An exposed phenylalanine, set in a short helix beside a leucine and an isoleucine, is the most distinctive feature of this site on a HAD family hydrolase from Bacteroidota. Greasy side chains on a protein surface invite greasy partners, and here they lie close to lysines that could attract acids or repel other bases. The binder is a small three-helix protein of 91 residues. Both the structures and the verdicts on binding in what follows are computed; nothing has been measured.

Target sequence: MVISFDLDDLLIPGTKKFDTESQNLFQKITGVEKIRKGTIALFRELRERGHSIYIYTSSYRKQSSINFIFKSHGIPVDFAINRQIHNKELKERKNISSKLPSAFGIDLHIDDSDGVAIEGERFNFRIIIIKEDDCNWIKSILNKI

Starting binder sequence: SKEEARERFIRRVYLKLKKLNLEELEEFEKQLNEFYISFRRDFYEKLKNGEEISEEEIEWFKEVKINYKELQKILKKLLKEAEKEEEKENQ

A model of the two together, with the target as the first chain:
Amino acid sequence: MVISFDLDDLLIPGTKKFDTESQNLFQKITGVEKIRKGTIALFRELRERGHSIYIYTSSYRKQSSINFIFKSHGIPVDFAINRQIHNKELKERKNISSKLPSAFGIDLHIDDSDGVAIEGERFNFRIIIIKEDDCNWIKSILNKI
Amino acid sequence: SKEEARERFIRRVYLKLKKLNLEELEEFEKQLNEFYISFRRDFYEKLKNGEEISEEEIEWFKEVKINYKELQKILKKLLKEAEKEEEKENQ
């Protein structure tokens, strides 16, 4: 499957907080952003099962910046969709939803936003919602794929 | 500009590296090298497999290479200084 993840407030702390992976010296010195505790194990397991891993964010973060975060943690992603790529691909349809995973060949989208879950029903794409206080979020995802 | 942003990044990293002792500087260099070797390998694998590489990917590769070279120059200087400080302390 092609599985996509939201970035901010799901994997990277922002307004929502959660425990993060420990940082090595390189990450501390270069200022690599912290990622949600468990992300390394999850991405490795998904790869071992033969899945592709995308990032799909509504932010304008550059693809290179997103790729750098995950590469620095040793878990590179296959593709990063930011708002610019979303807009370019969807063109006149860019504002029908905040995210449209089906337009990018994504089979499952993971997000923290209930609004995106409403969009999933409206536009018929599969989504799992993960909250910041879910201590078993990895198991919740793996049980549903 | 990209050049100004790179200079700010390199300066920020330099100021943090100056605070490190010899062992910490050696560990940072090891991790930097591991990152760059892996990054370069991934890029060359795309070329070898005939995968399309965008202009943005090429520009990113060039930028990472420049940053790596600049950080290696800084590390060479800082490692040399840290080695002298340890020799002084062991006298």

The phenylalanine is the target's F26, and its neighbors are L25, I29 and T30. A second target helix supplies S64, N67, F68, K71 and S72. In the starting model, helix 2 of the binder covers F26 with F28, Q31, L32 and F35, while S38 and D42 hold K71 through a hydrogen bond and a salt bridge. Helix 1 brings F9 to T30, and V13, K16 and L17 to I29. Helix 3 places W60 against S64 and F68. Each round below mutates the best design so far, called the parent.

The first round pairs two mutations in helix 2 of the binder, F to Y at position 28 and F to R at position 35. In terms of binding, the pair is predicted to be a large step backward from the parent. In the parent, F28 touches L25, F26, I29 and T30 of the target, and F35 lies against F26, F68, K71 and S72. The model finds no reliable placement for the variant, so its new contacts cannot be read. One plausible reason is that R35 brings a positive charge to a greasy patch that already holds K71, but the pair does not separate the two changes. The parent stands.

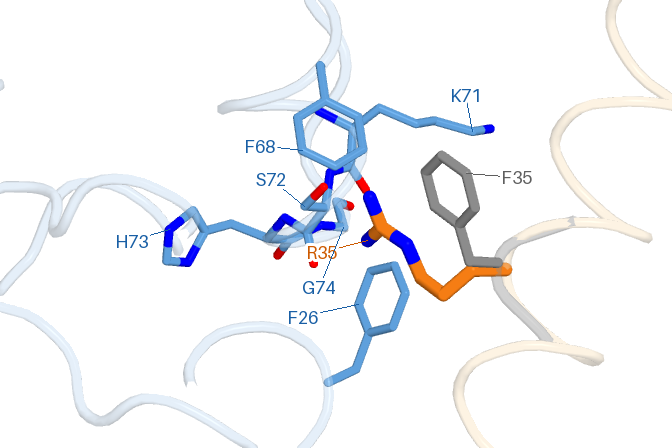
F to R at position 35, with the variant laid onto the parent's pose, near the target's F26, F68, K71 and S72; the old side chain is gray, the new one orange and the target's residues blue. The close-ups each come from a single predicted structure, whose polar contacts are dashed; some don't hold up in repeat predictions, and the text doesn't count them.

The second round changes W to F at position 60, in helix 3 of the binder. Carrying this mutation, the complex is predicted to be more stable than the parent. F60 still rests against the target's S64 and F68, and the binder's E56 gains a hydrogen bond to S64. Perhaps the smaller aromatic ring suits the space better while staying greasy. The F60 design becomes the parent.

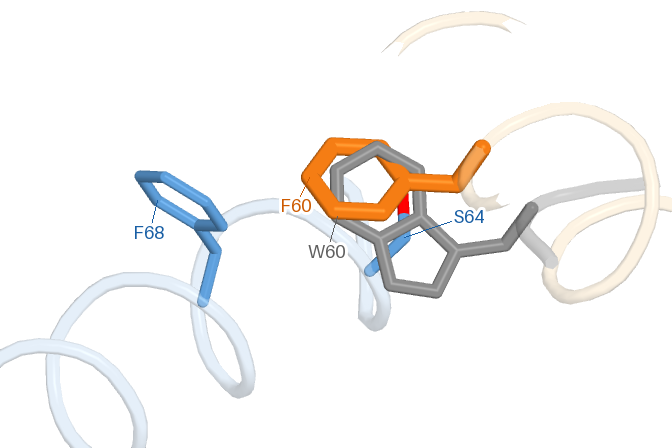
W to F at position 60, beside S64 and F68 of the target.

The third round joins F to Q at position 28 with F to R at position 35. The model suggests that the two together leave affinity for the target lower than before. The binder settles in a different pose. Q28 keeps only a slight touch on L25, where F28 had covered L25, F26, I29 and T30. R35 meets N24 and F26 but gives up F68 and S72. Polar and charged side chains are probably poor substitutes for two aromatic ones here, though the shifted pose blurs the comparison. The parent is unchanged.

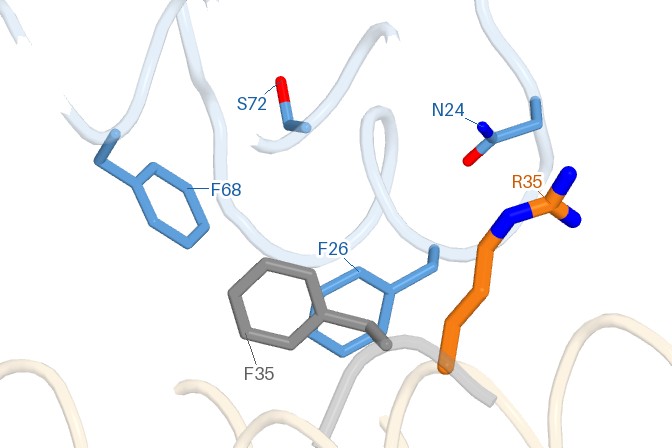
F to R at position 35, with N24, F26, F68 and S72 of the target.

The fourth round combines A to E at position 5, in helix 1, with F to V at position 39, in helix 2. Swap in both and the binder ends up, by prediction, a much stronger one. A5 has no lasting contact with the target, whereas E5 forms a salt bridge with K62. F39 only grazes K71, and V39 rests against it more fully. Elsewhere, L20 reaches I29 and E56 turns from S64 to Q63, while V13 loses I29. The opposite charges of E5 and K62 offer a likely reason, but nothing here separates that gain from the change at position 39. Both mutations are carried forward.

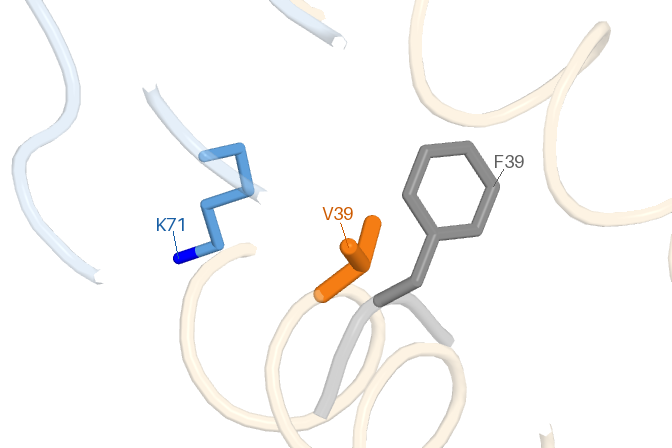
F to V at position 39, beside K71 of the target.

The fifth round takes F to L at position 9, in helix 1, together with E to S at position 63, in helix 3. In this double variant, the bond with the target is predicted to be weaker than in the parent. F9 lies against T30, and L9 hardly reaches it. E63 makes a hydrogen bond to S64, and S63 makes no lasting contact, probably because serine is too short. F28 also loses T30, and E56 loses its hydrogen bond to the backbone of A80. The drop belongs to the pair, and the parent stays.

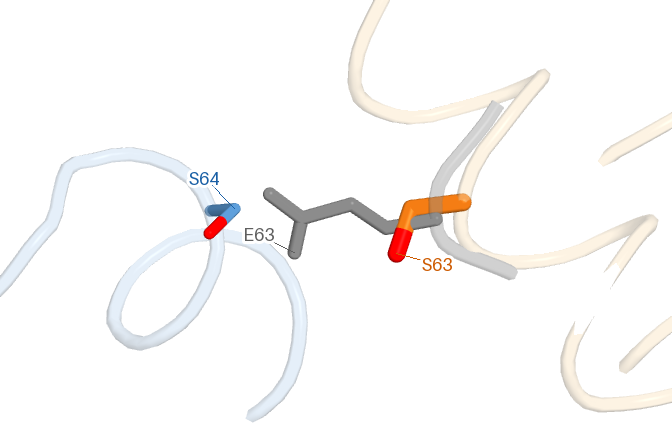
E to S at position 63, beside S64 of the target.

The sixth round pairs L to F at position 32, in helix 2, with F to L at position 60, in helix 3. In terms of binding, the combination is predicted to be a large step backward from the parent. F32 covers F26 much as L32 does. At position 60, phenylalanine touches S64, N67, F68 and K71, while leucine keeps only F68 and K71. The hydrogen bonds from E56 to the backbone of A80 and from E63 to S64 also go. Leucine's smaller, non-aromatic side chain may fill the space less well, although L32F could share the blame. The parent holds.

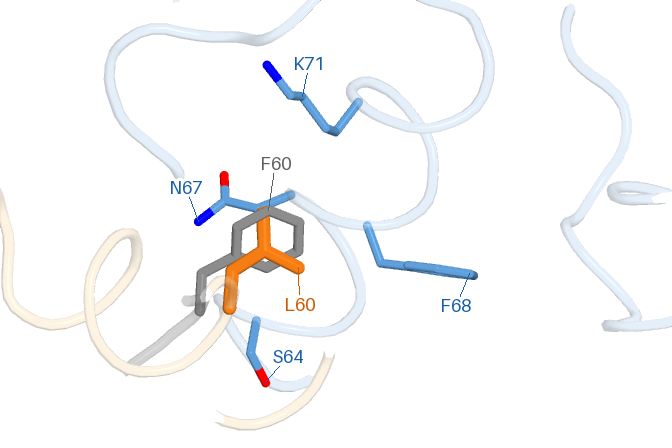
F to L at position 60, with S64, N67, F68 and K71 of the target.

The seventh round makes one change, F to K at position 60. Carrying it, the complex is predicted to be far less stable than the parent. K60 keeps S64 but loses N67, F68 and K71, and E56 drops its hydrogen bonds to Q63, N67 and the backbone of A80. A likely reason is that lysine puts a positive charge near K71 where a greasy ring had been. With no second mutation, the predicted loss traces to this position. The parent remains.

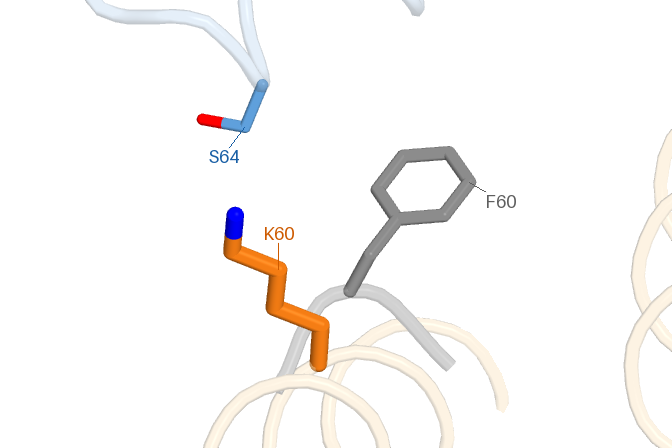
F to K at position 60, with the old binder laid onto the new pose, beside S64 of the target.

The eighth round brings L to F at position 17, in helix 1, and F to L at position 35, in helix 2. The model suggests that this pair leaves affinity for the target much lower than before. In the parent, L17 rests on I29, and F35 spans F26, F68, K71 and S72. The variant has no dependable placement, so the contacts cannot say why it fails or which mutation matters more. The parent is kept.

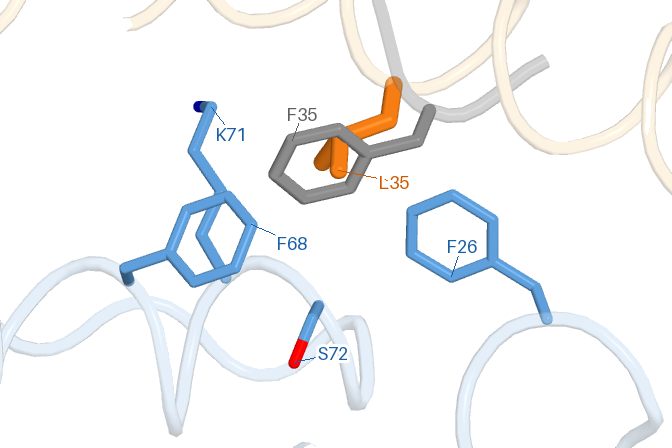
F to L at position 35, with F26, F68, K71 and S72 of the target.

The ninth round sets F to L at position 28 beside Q to E at position 31, both in helix 2. Swap in the two and the binder ends up, by prediction, a weaker one. L28 still touches L25, F26 and I29 but loses T30. E31 keeps Q31's contacts with N24 and F26 and its hydrogen bonds to the backbone of L25 and F26, and it adds L25. V13 also gains I29. Losing the aromatic ring beside F26 may cost something, but most contacts survive and do not fully explain the result. The parent stays in place.

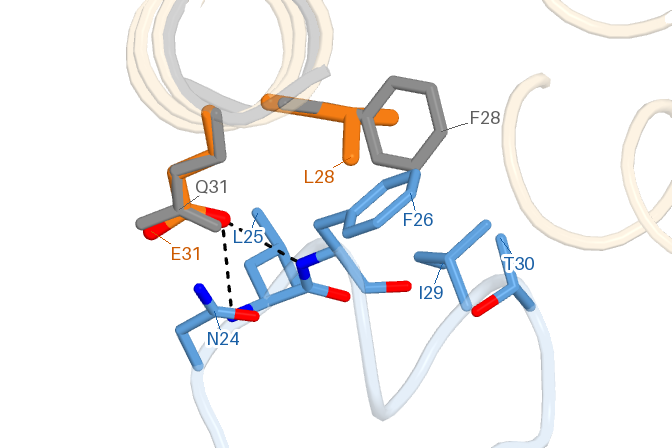
F to L at position 28 and Q to E at position 31, with N24, L25, F26, I29 and T30 of the target.

The tenth round joins L to A at position 17 with V to I at position 39. In the double variant, the bond with the target is predicted to be weaker than in the parent. A17 only brushes I29, where L17 rests firmly, and I39 touches K71 as V39 does. Losses elsewhere include K16's hydrogen bond to the backbone of I29, D42's salt bridge with K71 and E56's hydrogen bond to the backbone of A80. Alanine probably offers too little greasy surface to I29, but the pair leaves its share of the loss open. The parent is retained.

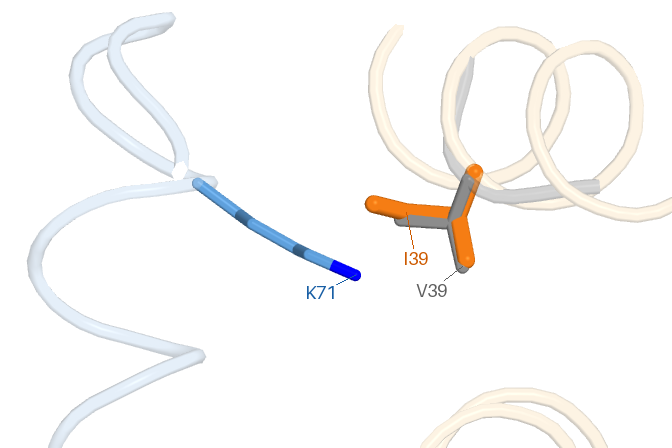
V to I at position 39, beside K71 of the target.

The eleventh round combines E to L at position 27 with F to M at position 35, both in helix 2. In terms of binding, the pair is predicted to be a step backward from the parent. L27 still touches L25, and M35 still touches F26, F68, K71 and S72. What disappears is in helix 3, where E56 loses its hydrogen bonds to Q63, N67 and the backbone of A80. The contacts do not show how the mutations cause that. The parent carries on.

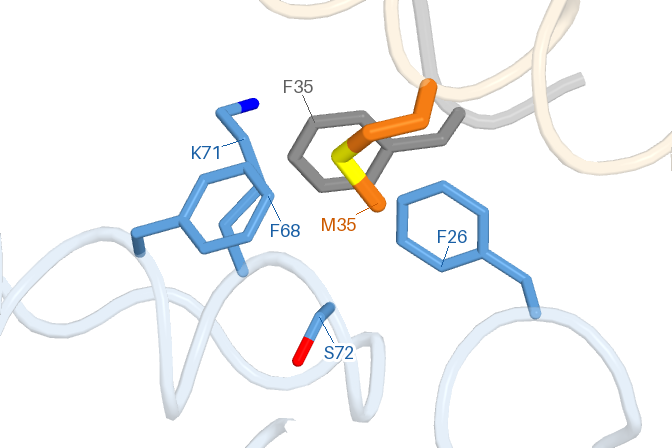
F to M at position 35, with F26, F68, K71 and S72 of the target.

The twelfth round pairs R to M at position 12, in helix 1, with E to F at position 56, in helix 3. Carrying both, the complex is predicted to be more stable than the parent. R12 has no lasting contact, and M12 lightly touches I29 and T30. E56 gives up hydrogen bonds to Q63, N67 and the backbone of A80, while F56 spreads over Q63, N67, V77, D78, F79 and A80. K16 loses its hydrogen bond to the backbone of I29. Removing an acid from the neighborhood of D78 may help, though M12 could also contribute. This double mutant becomes the parent.

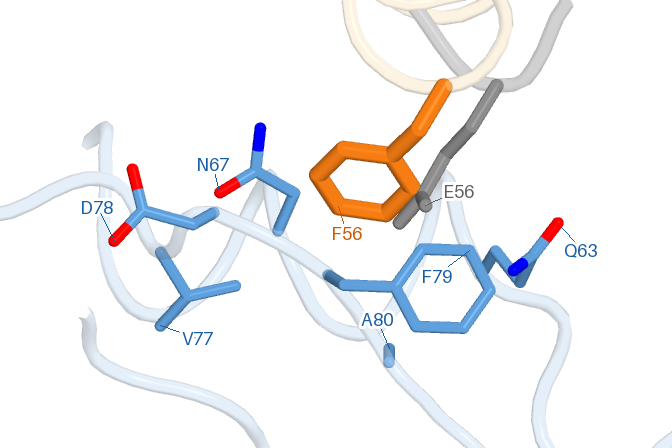
E to F at position 56, with Q63, N67, V77, D78, F79 and A80 of the target.

The thirteenth round changes F to K at position 28, in helix 2, alone. The model suggests that it leaves affinity for the target much lower than before. In the parent, F28 lies against F26, I29 and T30; the variant has no trustworthy pose from which to read contacts. A charged lysine is probably a poor match for the greasy F26 and I29. The parent is untouched.

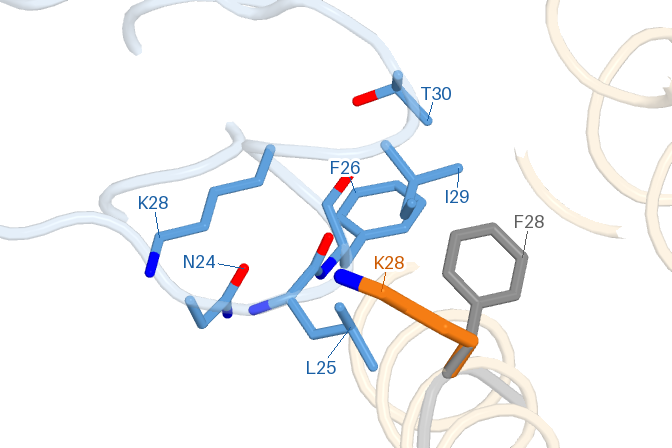
F to K at position 28, with the variant laid onto the parent's pose, near L25, F26, I29 and T30 of the target.

The fourteenth round returns two positions to their starting residues, E to A at position 5 and F to E at position 56. Swap in both and the binder ends up, by prediction, a weaker one. A5 loses the salt bridge with K62. E56 recovers its hydrogen bonds to Q63, N67 and the backbone of A80 but loses V77 and D78, and V13 lets go of T30. Losing the attraction between E5 and K62 is a likely cost, but the two reversals are not separated. The parent stands.

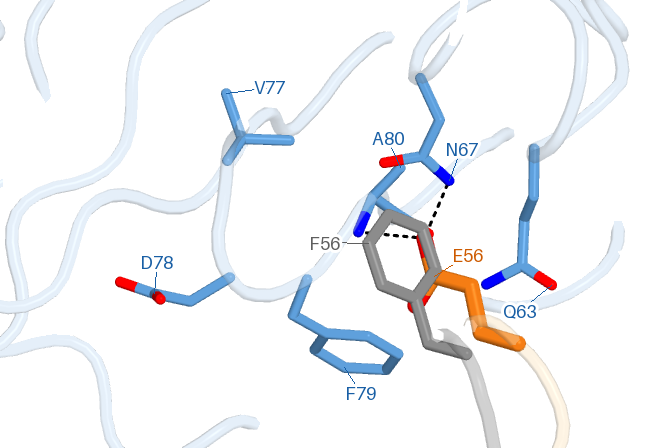
F to E at position 56, with Q63, N67, V77, D78, F79 and A80 of the target.

The fifteenth round makes the single change F to Y at position 9, in helix 1. In this variant, the bond with the target is predicted to be about as strong as in the parent. Y9 stays against T30 and adds a hydrogen bond to its backbone, while V13 loses T30. The tyrosine keeps the aromatic ring, and the gain and loss may roughly cancel. The parent is not replaced.

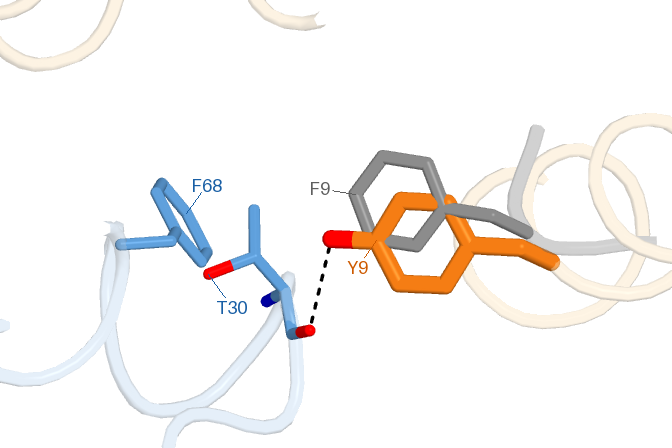
F to Y at position 9, with T30 and F68 of the target.

The sixteenth round changes F to R at position 60, in helix 3. In terms of binding, the mutation is predicted to be a large step backward from the parent. R60 makes hydrogen bonds to N67 and the backbone of V77 but leaves S64, F68 and K71. F9 gains F68 and K16 regains the backbone of I29, yet S38 loses K71 and E57 comes near the like-charged D78. The new polar contacts probably do not repay the loss of a greasy ring beside F68. The parent remains.

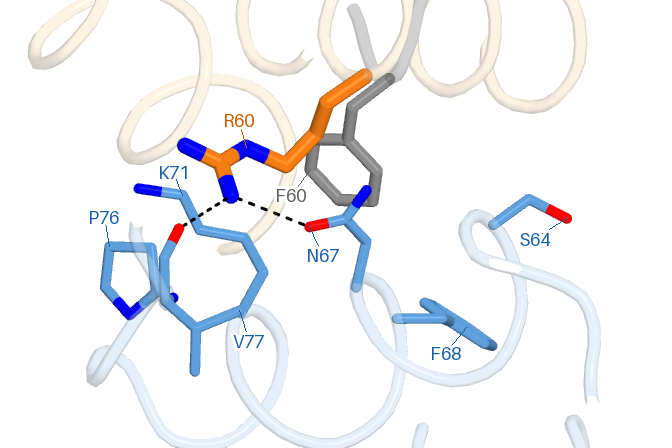
F to R at position 60, with S64, N67, F68, K71, P76 and V77 of the target.

The seventeenth round changes F to Q at position 56, also in helix 3. Carrying it, the complex is predicted to be about as stable as the parent. Q56 keeps Q63, F79 and A80 and makes hydrogen bonds to N67 and the backbone of A80, but gives up its contacts with V77 and D78. Hydrogen bonding by this uncharged side chain may offset the lost contact. The parent is kept.

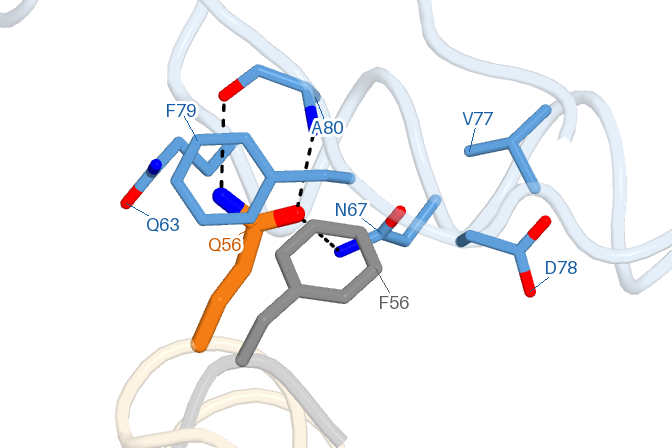
F to Q at position 56, with Q63, N67, V77, D78, F79 and A80 of the target.

The best design overall is therefore the parent set in the twelfth round, with E5, M12, V39, F56 and F60, and it is predicted to bind far better than the starting design.

Final binder sequence: SKEEERERFIRMVYLKLKKLNLEELEEFEKQLNEFYISVRRDFYEKLKNGEEISEFEIEFFKEVKINYKELQKILKKLLKEAEKEEEKENQ

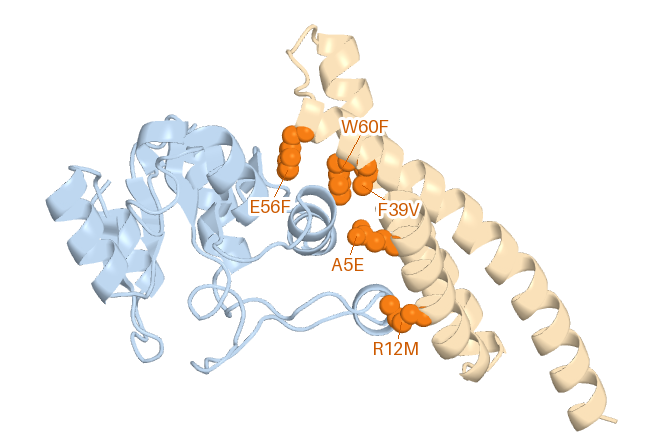
The whole final complex, with the target pale blue, the binder pale orange and the side chains that differ from the start shown as orange spheres.

What this target wants, as far as the predictions go, is a greasy, largely aromatic center with well-placed charges at its edge. Position 60 gives the clearest lesson: phenylalanine is favored over tryptophan, lysine and arginine in single changes, and leucine fares badly alongside L32F. At position 28, lysine alone is very costly, and the tyrosine, glutamine and leucine variants all lose ground in company, so phenylalanine remains the favored choice against F26 and I29. Phenylalanine at position 35 also outlasts arginine, leucine and methionine, but always in paired tests, so its own share is unproven. Position 9 accepts phenylalanine or tyrosine against T30.

At position 56, phenylalanine and glutamine are predicted to serve about equally well. Glutamate appears less favorable, but only in comparisons where another position changes too. Around the edge, the predictions favor an acid at position 5 facing K62, and the best design keeps S38 and D42 on K71. Leucine at 17, valine at 39 and glutamate at 63 also belong to that design, though their separate worth is untested. The main thing to avoid is a positive charge at position 28 or 60, where the target offers greasy surface and, near position 60, a lysine of its own. A new hydrogen bond is not enough by itself, as R60 shows: it needs to come without giving up the contacts that hold the center together.